The target is a STAS domain-containing protein from Paraconexibacter antarcticus, possibly just one domain of the full protein. The site is a largely hydrophobic patch formed by helices and their adjoining loops, and the binder was a 118-residue nanobody.

Target sequence: MRPGEFRTDLEKFDARTHVLRCFGELDITSMLMCRQAVMQVTAPCLVLDLRELSFLDSSGIAVLLIAQRRHRGGRLATCVSPGGRVARILALAGLEPALGVSPSIAGALAALSPADGTPHPADLDLPPA

Starting nanobody: EVQLVESGGGLVQAGGSLRLSCAASGSSFIILSSRWYRQAPGKQRELVASINILGRTDYVDSVKGRFTISRDNAENTLYLQMNSLKPEDTAVYYCWDFVFPDGFGEYWGQGTQVTVSS

Predicted complex (target, then binder):
Amino acid sequence: MRPGEFRTDLEKFDARTHVLRCFGELDITSMLMCRQAVMQVTAPCLVLDLRELSFLDSSGIAVLLIAQRRHRGGRLATCVSPGGRVARILALAGLEPALGVSPSIAGALAALSPADGTPHPADLDLPPA
Amino acid sequence: EVQLVESGGGLVQAGGSLRLSCAASGSSFIILSSRWYRQAPGKQRELVASINILGRTDYVDSVKGRFTISRDNAENTLYLQMNSLKPEDTAVYYCWDFVFPDGFGEYWGQGTQVTVSS
């Protein structure tokens, strides 16, 4: 794996929660791969672990909003490195509440609302940002 | 580069209304969040209202129920509808946008004066 190359890792934390870890640069060239990874999540709750993400642009934010729509109602949490570029972007964009931003996986897991079933299907109707 | 131009300020009697506008212009940009701030003489600039790309709004307690922030995405224009104005609302009002693409940018307008007389 070359430095900065985008990749994902999906962990089935339990029956109701998956953790999707993203590495590298989330931009126009990697957004479809990231979207596909989000769409493969079958659990109602999702933790996005973005601590190893080195770059985020508007294409990447669009994917985060798709994930939010699929896991709304407190069913999404997002882990970011405190003081990092991704954390600053999300704070200035005013997206911290919607994405359930936390500095740790443990905090992210604790913030999730209980849920059953499958992710919300309406992500296909989310317009581009 | 994005430029923000405010308008709609002026002098109004207590109980009156004003609508502030902030037009954003420039090449190829996306507004992720927008805010109105105000600064009264001798006071620190304070956040008045915010709106993000998802449409979530927030307000300082002193203006809740009286002020409404909104955005026209087709015209890239931010609004602040100010109703039931009070003398303590007198301030210079500033718009602020957080904008993408390359190199996230915070942009400020130059301010518009709102004066509410008794």

Residues are numbered sequentially along each chain, not by an antibody scheme. The target's helices offered Ile61, Leu65, Ile89, Leu92, Ala93 and Leu95, with polar Asp57 and Ser58 to one side and Gly94 in a loop. All structures and binding outcomes here were predicted by computation, and none was measured. Each trial modified the working design, the best so far, and was compared with it.

The first trial, R56I, changed a CDR2 arginine that only grazed the target's Pro97. The variant ranked better and became the working design. Isoleucine made just a light contact with the target's Ala98, so the benefit may have come from removing a long, charged side chain beside a nonpolar surface.

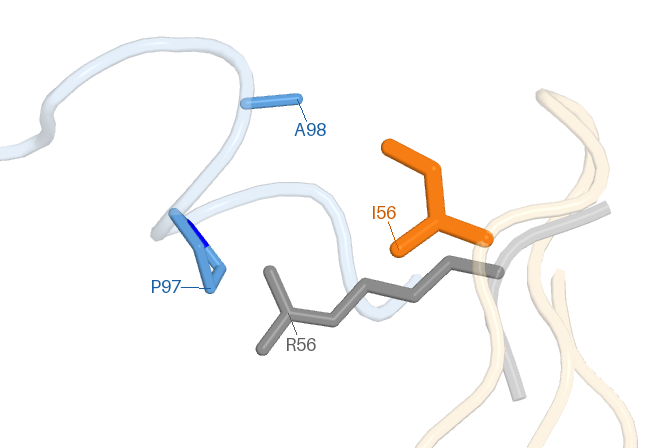
R56I near the target's Pro97 and Ala98, with the old side chain in gray, the new one in orange and target residues in blue. The close-ups each come from a single predicted structure, whose polar contacts are dashed; a bond that most other predictions lack is treated as absent in the text.

Trial 2 was D58N, at a CDR2 aspartate with no stable target contact. The ranking was about the same, and the change was not kept. Asparagine also stayed clear of the target, which probably explains why the charge mattered little.

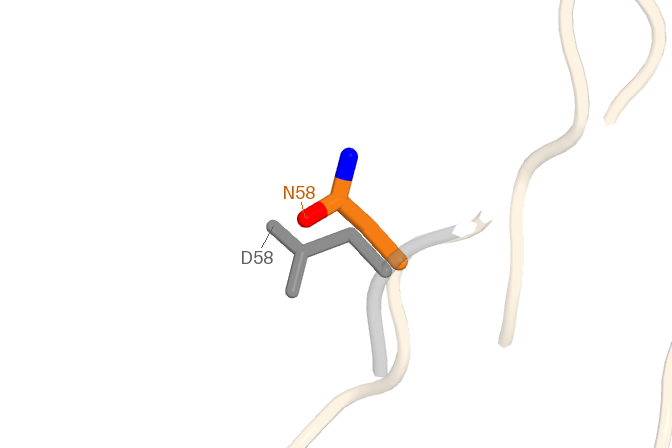
D58N, with no target residue close enough to draw.

In trial 3, S28T added a methyl group to a CDR1 serine outside the interface. It ranked about level and was set aside. Threonine found no partner either, and a new contact elsewhere, between the binder's Phe104 and the target's Asp57, brought no evident benefit.

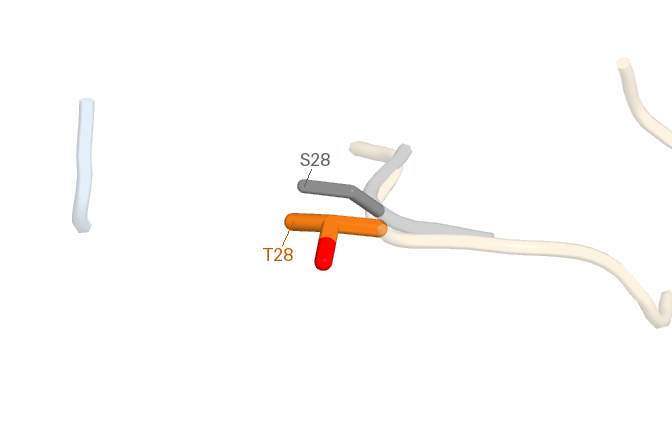
S28T, with no target residue within drawing range.

Trial 4, V99I, enlarged a CDR3 valine that had no lasting contact with the target. The ranking hardly moved, so valine stayed. Isoleucine likewise made no regular contact, apparently leaving its extra carbon nothing on the target to cover.

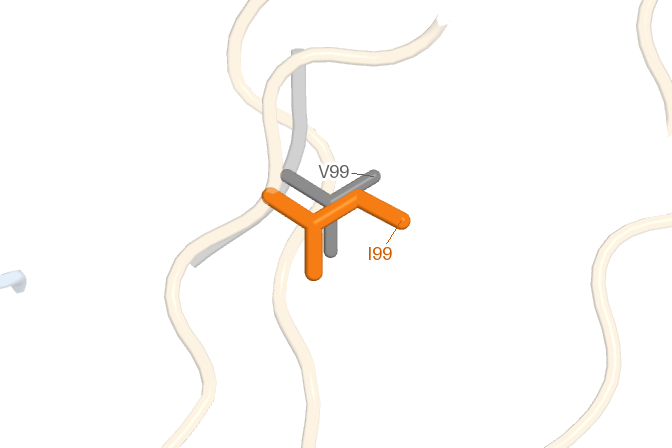
V99I, shown without target residues because none is near enough.

Trial 5 combined L32Y+L54E+F98L+F104D. Beforehand, the binder's Leu32 in CDR1 lay against the target's Ile61 and Ala93, and its Leu54 in CDR2 against Leu65 and Leu95. In CDR3, Phe98 covered the target's Ile89, Leu92 and Ala93, while Phe104 met Arg85 and Ile89. The variant ranked far worse and was discarded. No reliable binding pose emerged. Putting carboxylates against hydrophobic side chains is a plausible cause, since they shed water at great cost, but the blame cannot be assigned to any one change.

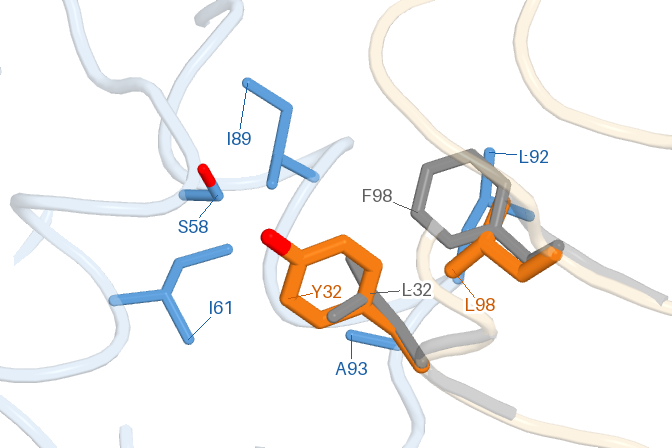
F98L and L32Y laid onto the earlier design's pose, with the target's Ser58, Ile61, Ile89, Leu92 and Ala93.

Next came R35N+I53G+F98N+F104H in trial 6. The binder's Arg35 had brushed the target's Ala91 and Leu92, its Ile53 had skimmed Leu65 and Leu95, and both phenylalanines sat as before. This set ranked far worse and was dropped. The nanobody could not be placed with confidence. More polar replacements for the rings probably covered the patch poorly, and glycine may have loosened CDR2, though these effects were not separated.

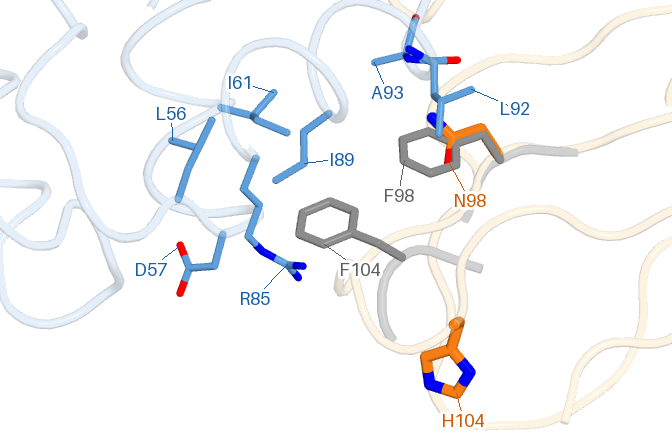
F98N and F104H overlaid on the earlier pose, among target residues including Ile61, Arg85, Ile89, Leu92 and Ala93.

Trial 7, N52Y, replaced a CDR2 asparagine that rested on the target's Gly94 and hydrogen-bonded to its backbone. On its own, this change made the design rank far worse, and asparagine was retained. The variant had no dependable pose. Glycine lets a short polar side chain approach the backbone closely, and a bulky tyrosine likely could neither fit there nor reproduce the bond.

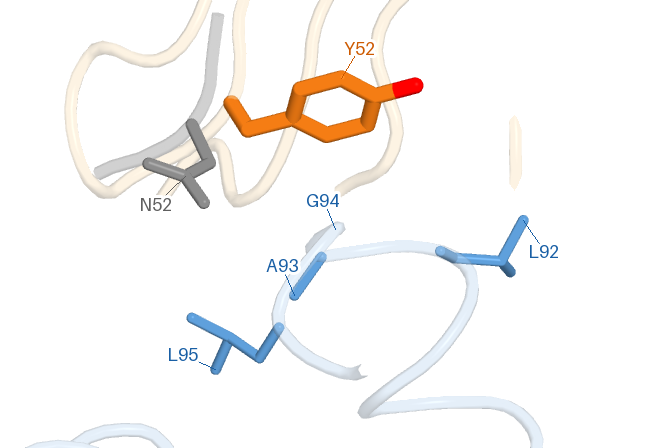
N52Y beside the target's Leu92, Ala93, Gly94 and Leu95.

Trial 8 brought together I56V+V99I+F100N+D102G. The binder's Phe100 in CDR3 had leaned on the target's Asp57 and Ser58, and its Ile56 had grazed Ala98, while positions 99 and 102 had no regular contacts. The combination ranked better, and all of it entered the working design. Asn100 kept the phenylalanine's neighbors and added a hydrogen bond to the target's Ser58, whereas Val56, Ile99 and Gly102 stood clear. That bond is a tempting explanation, but removing the charge at 102 or freeing the loop with glycine could also have helped.

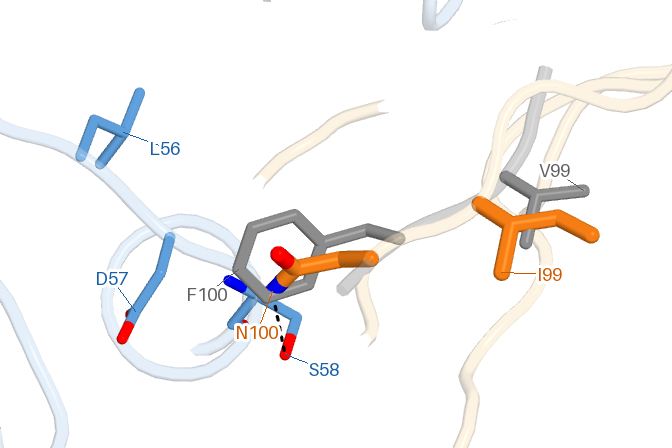
F100N and V99I, with the target's Leu56, Asp57 and Ser58.

Trial 9 was S33A+R35S+N100Y+F104L. The binder's Ser33 in CDR1 had hydrogen-bonded to the target's Leu92 backbone and touched Ala93. Its Arg35 lightly met Ala91 and Leu92, Asn100 bonded to Ser58, and Phe104 lay on Asp57 and Ile89. The result ranked far worse and was not adopted. No trustworthy pose was found. Alanine lacks serine's hydroxyl and leucine offers less surface than phenylalanine, so lost bonding and packing are both candidates, although neither was tested alone.

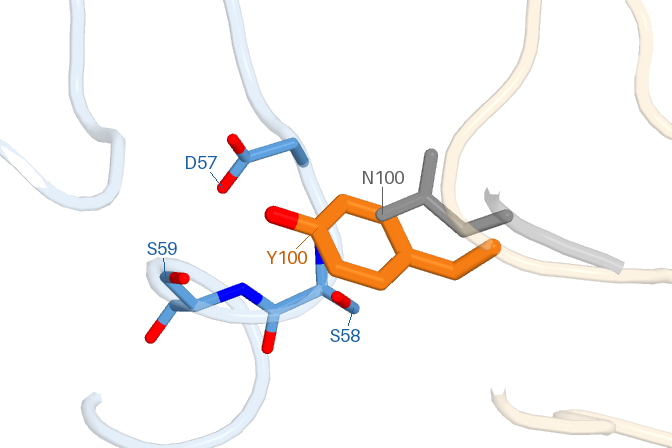
N100Y placed on the earlier design's pose, near the target's Asp57, Ser58 and Ser59.

In trial 10, P101S exchanged a CDR3 proline that made no consistent target contact. The design ranked better, and serine was carried forward. It made no consistent contact either, so the contacts do not explain the gain. Releasing proline's backbone constraint may have let the loop settle more comfortably.

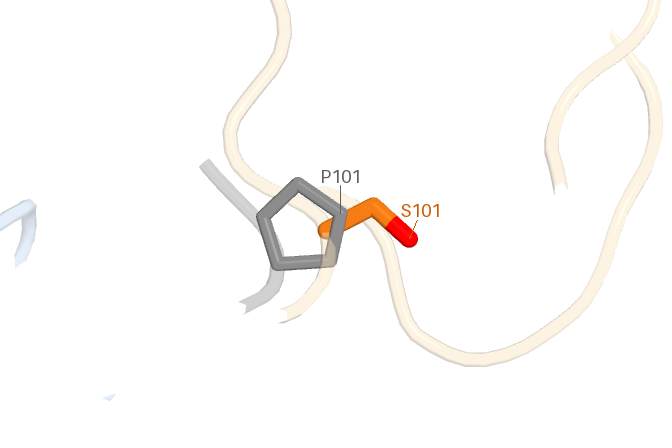
P101S, with no target residue near enough to appear.

Trial 11, L54I, moved the branch point of the binder leucine lying against the target's Leu65 and Leu95. It ranked about the same, and leucine remained. Isoleucine reached the same partners, suggesting that this spot accepts either shape of a medium hydrophobic side chain.

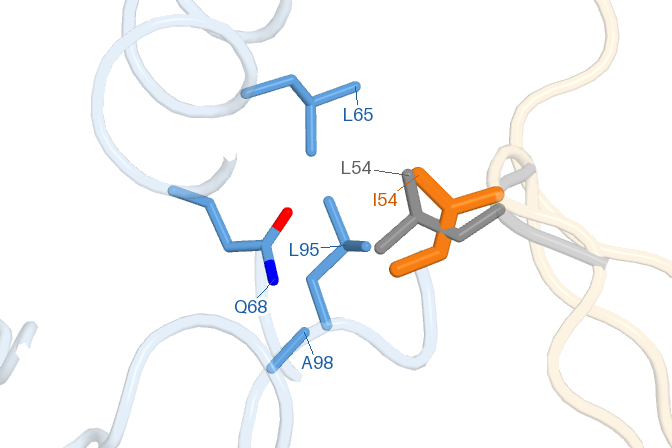
L54I with the target's Leu65, Gln68, Leu95 and Ala98.

Trial 12, F98I, swapped the binder ring covering the target's Ile89, Leu92 and Ala93 for an aliphatic side chain. It ranked far worse, so phenylalanine stayed. The predicted pose became unreliable. Hydrophobicity alone was apparently not enough, perhaps because short, branched isoleucine could not span the same surface.

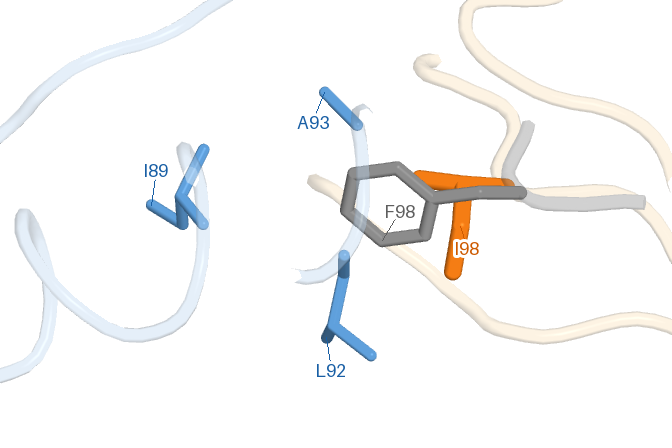
F98I beside the target's Ile89, Leu92 and Ala93.

In trial 13, W96V altered the tryptophan at the base of CDR3, which rested against the target's Leu92. The variant ranked far worse and was left behind. Valine made no stable target contact, and a salt bridge from the binder's Glu106 to the target's Arg88 also disappeared. The large ring probably both reached the helix and supported the surrounding loop.

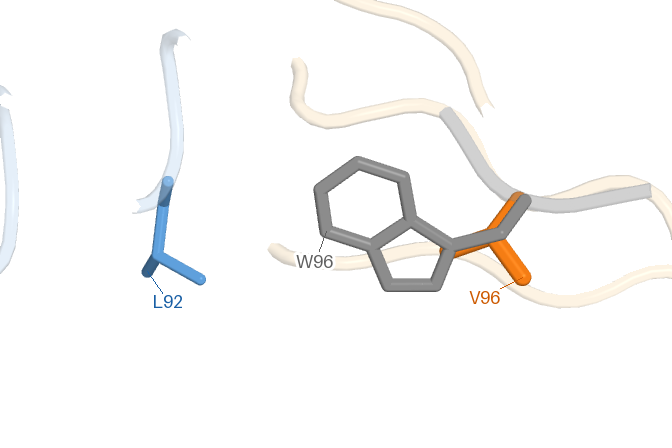
W96V next to the target's Leu92.

Trial 14, N100F, restored the original residue in place of the asparagine bonded to the target's Ser58. It ranked better and became the working design. Phenylalanine gave up the hydrogen bond and lay against the target's Asp57 and Ser58. A broad ring may be worth more here than a polar bond that competes with water. This also suggests that the gain in trial 8 came from the other changes in that set.

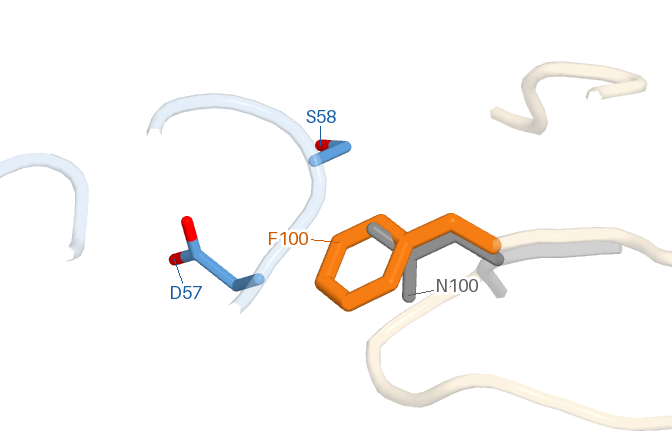
N100F with the target's Asp57 and Ser58.

Trial 15, F98M, put a flexible side chain in place of the binder ring on the target's Ile89, Leu92 and Ala93. It ranked worse and was not kept. Methionine preserved those contacts, but the binder's Leu32 lost touch with the target's Ala93. Its length may explain why the setback was smaller than with isoleucine, while a flat, rigid ring seems to organize the neighboring packing better.

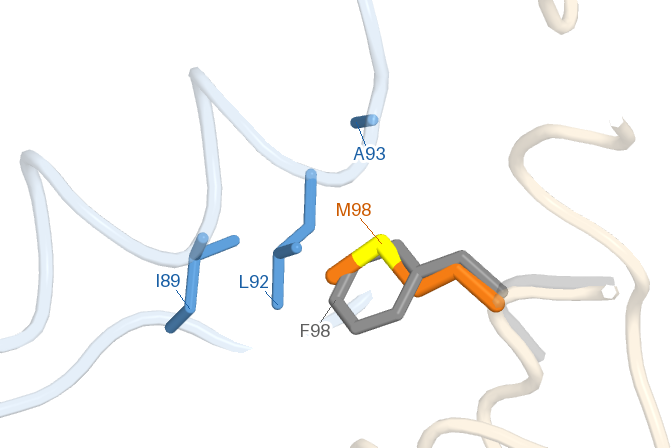
F98M against the target's Ile89, Leu92 and Ala93.

The best design overall came from trial 14. It ranked far better than the start, with a confidently predicted interface, and differed by R56V+V99I+P101S+D102G. None of these new residues made a steady target contact, so the improvement was probably indirect.

Final nanobody: EVQLVESGGGLVQAGGSLRLSCAASGSSFIILSSRWYRQAPGKQRELVASINILGVTDYVDSVKGRFTISRDNAENTLYLQMNSLKPEDTAVYYCWDFIFSGGFGEYWGQGTQVTVSS

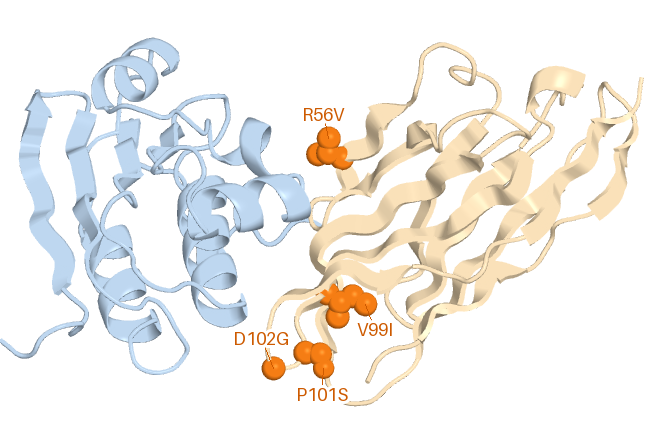
The final complex, with the target in pale blue, the binder in pale orange and side chains that differ from the start as orange spheres.

Against this target, the predictions favor aromatic side chains in the binder's CDR3: Phe98 over the target's Ile89, Leu92 and Ala93, Trp96 on Leu92, and Phe100 along Asp57 and Ser58. They also favor small polar residues aimed at the target's backbone, with the binder's Asn52 bonding to Gly94 and its Ser33 to Leu92. Leucine or isoleucine suits binder position 54, beside the target's Leu65 and Leu95. The binder's Leu32 and Phe104 extend the hydrophobic cover toward the target's Ile61, although they and Ser33 were only changed in groups.

The predictions argue against giving up the rings at binder positions 96 and 98, crowding position 52 and, less certainly, putting charged or polar groups on the hydrophobic patch. They favor refining the margins, with an aliphatic residue instead of arginine at binder position 56 and serine instead of proline at 101.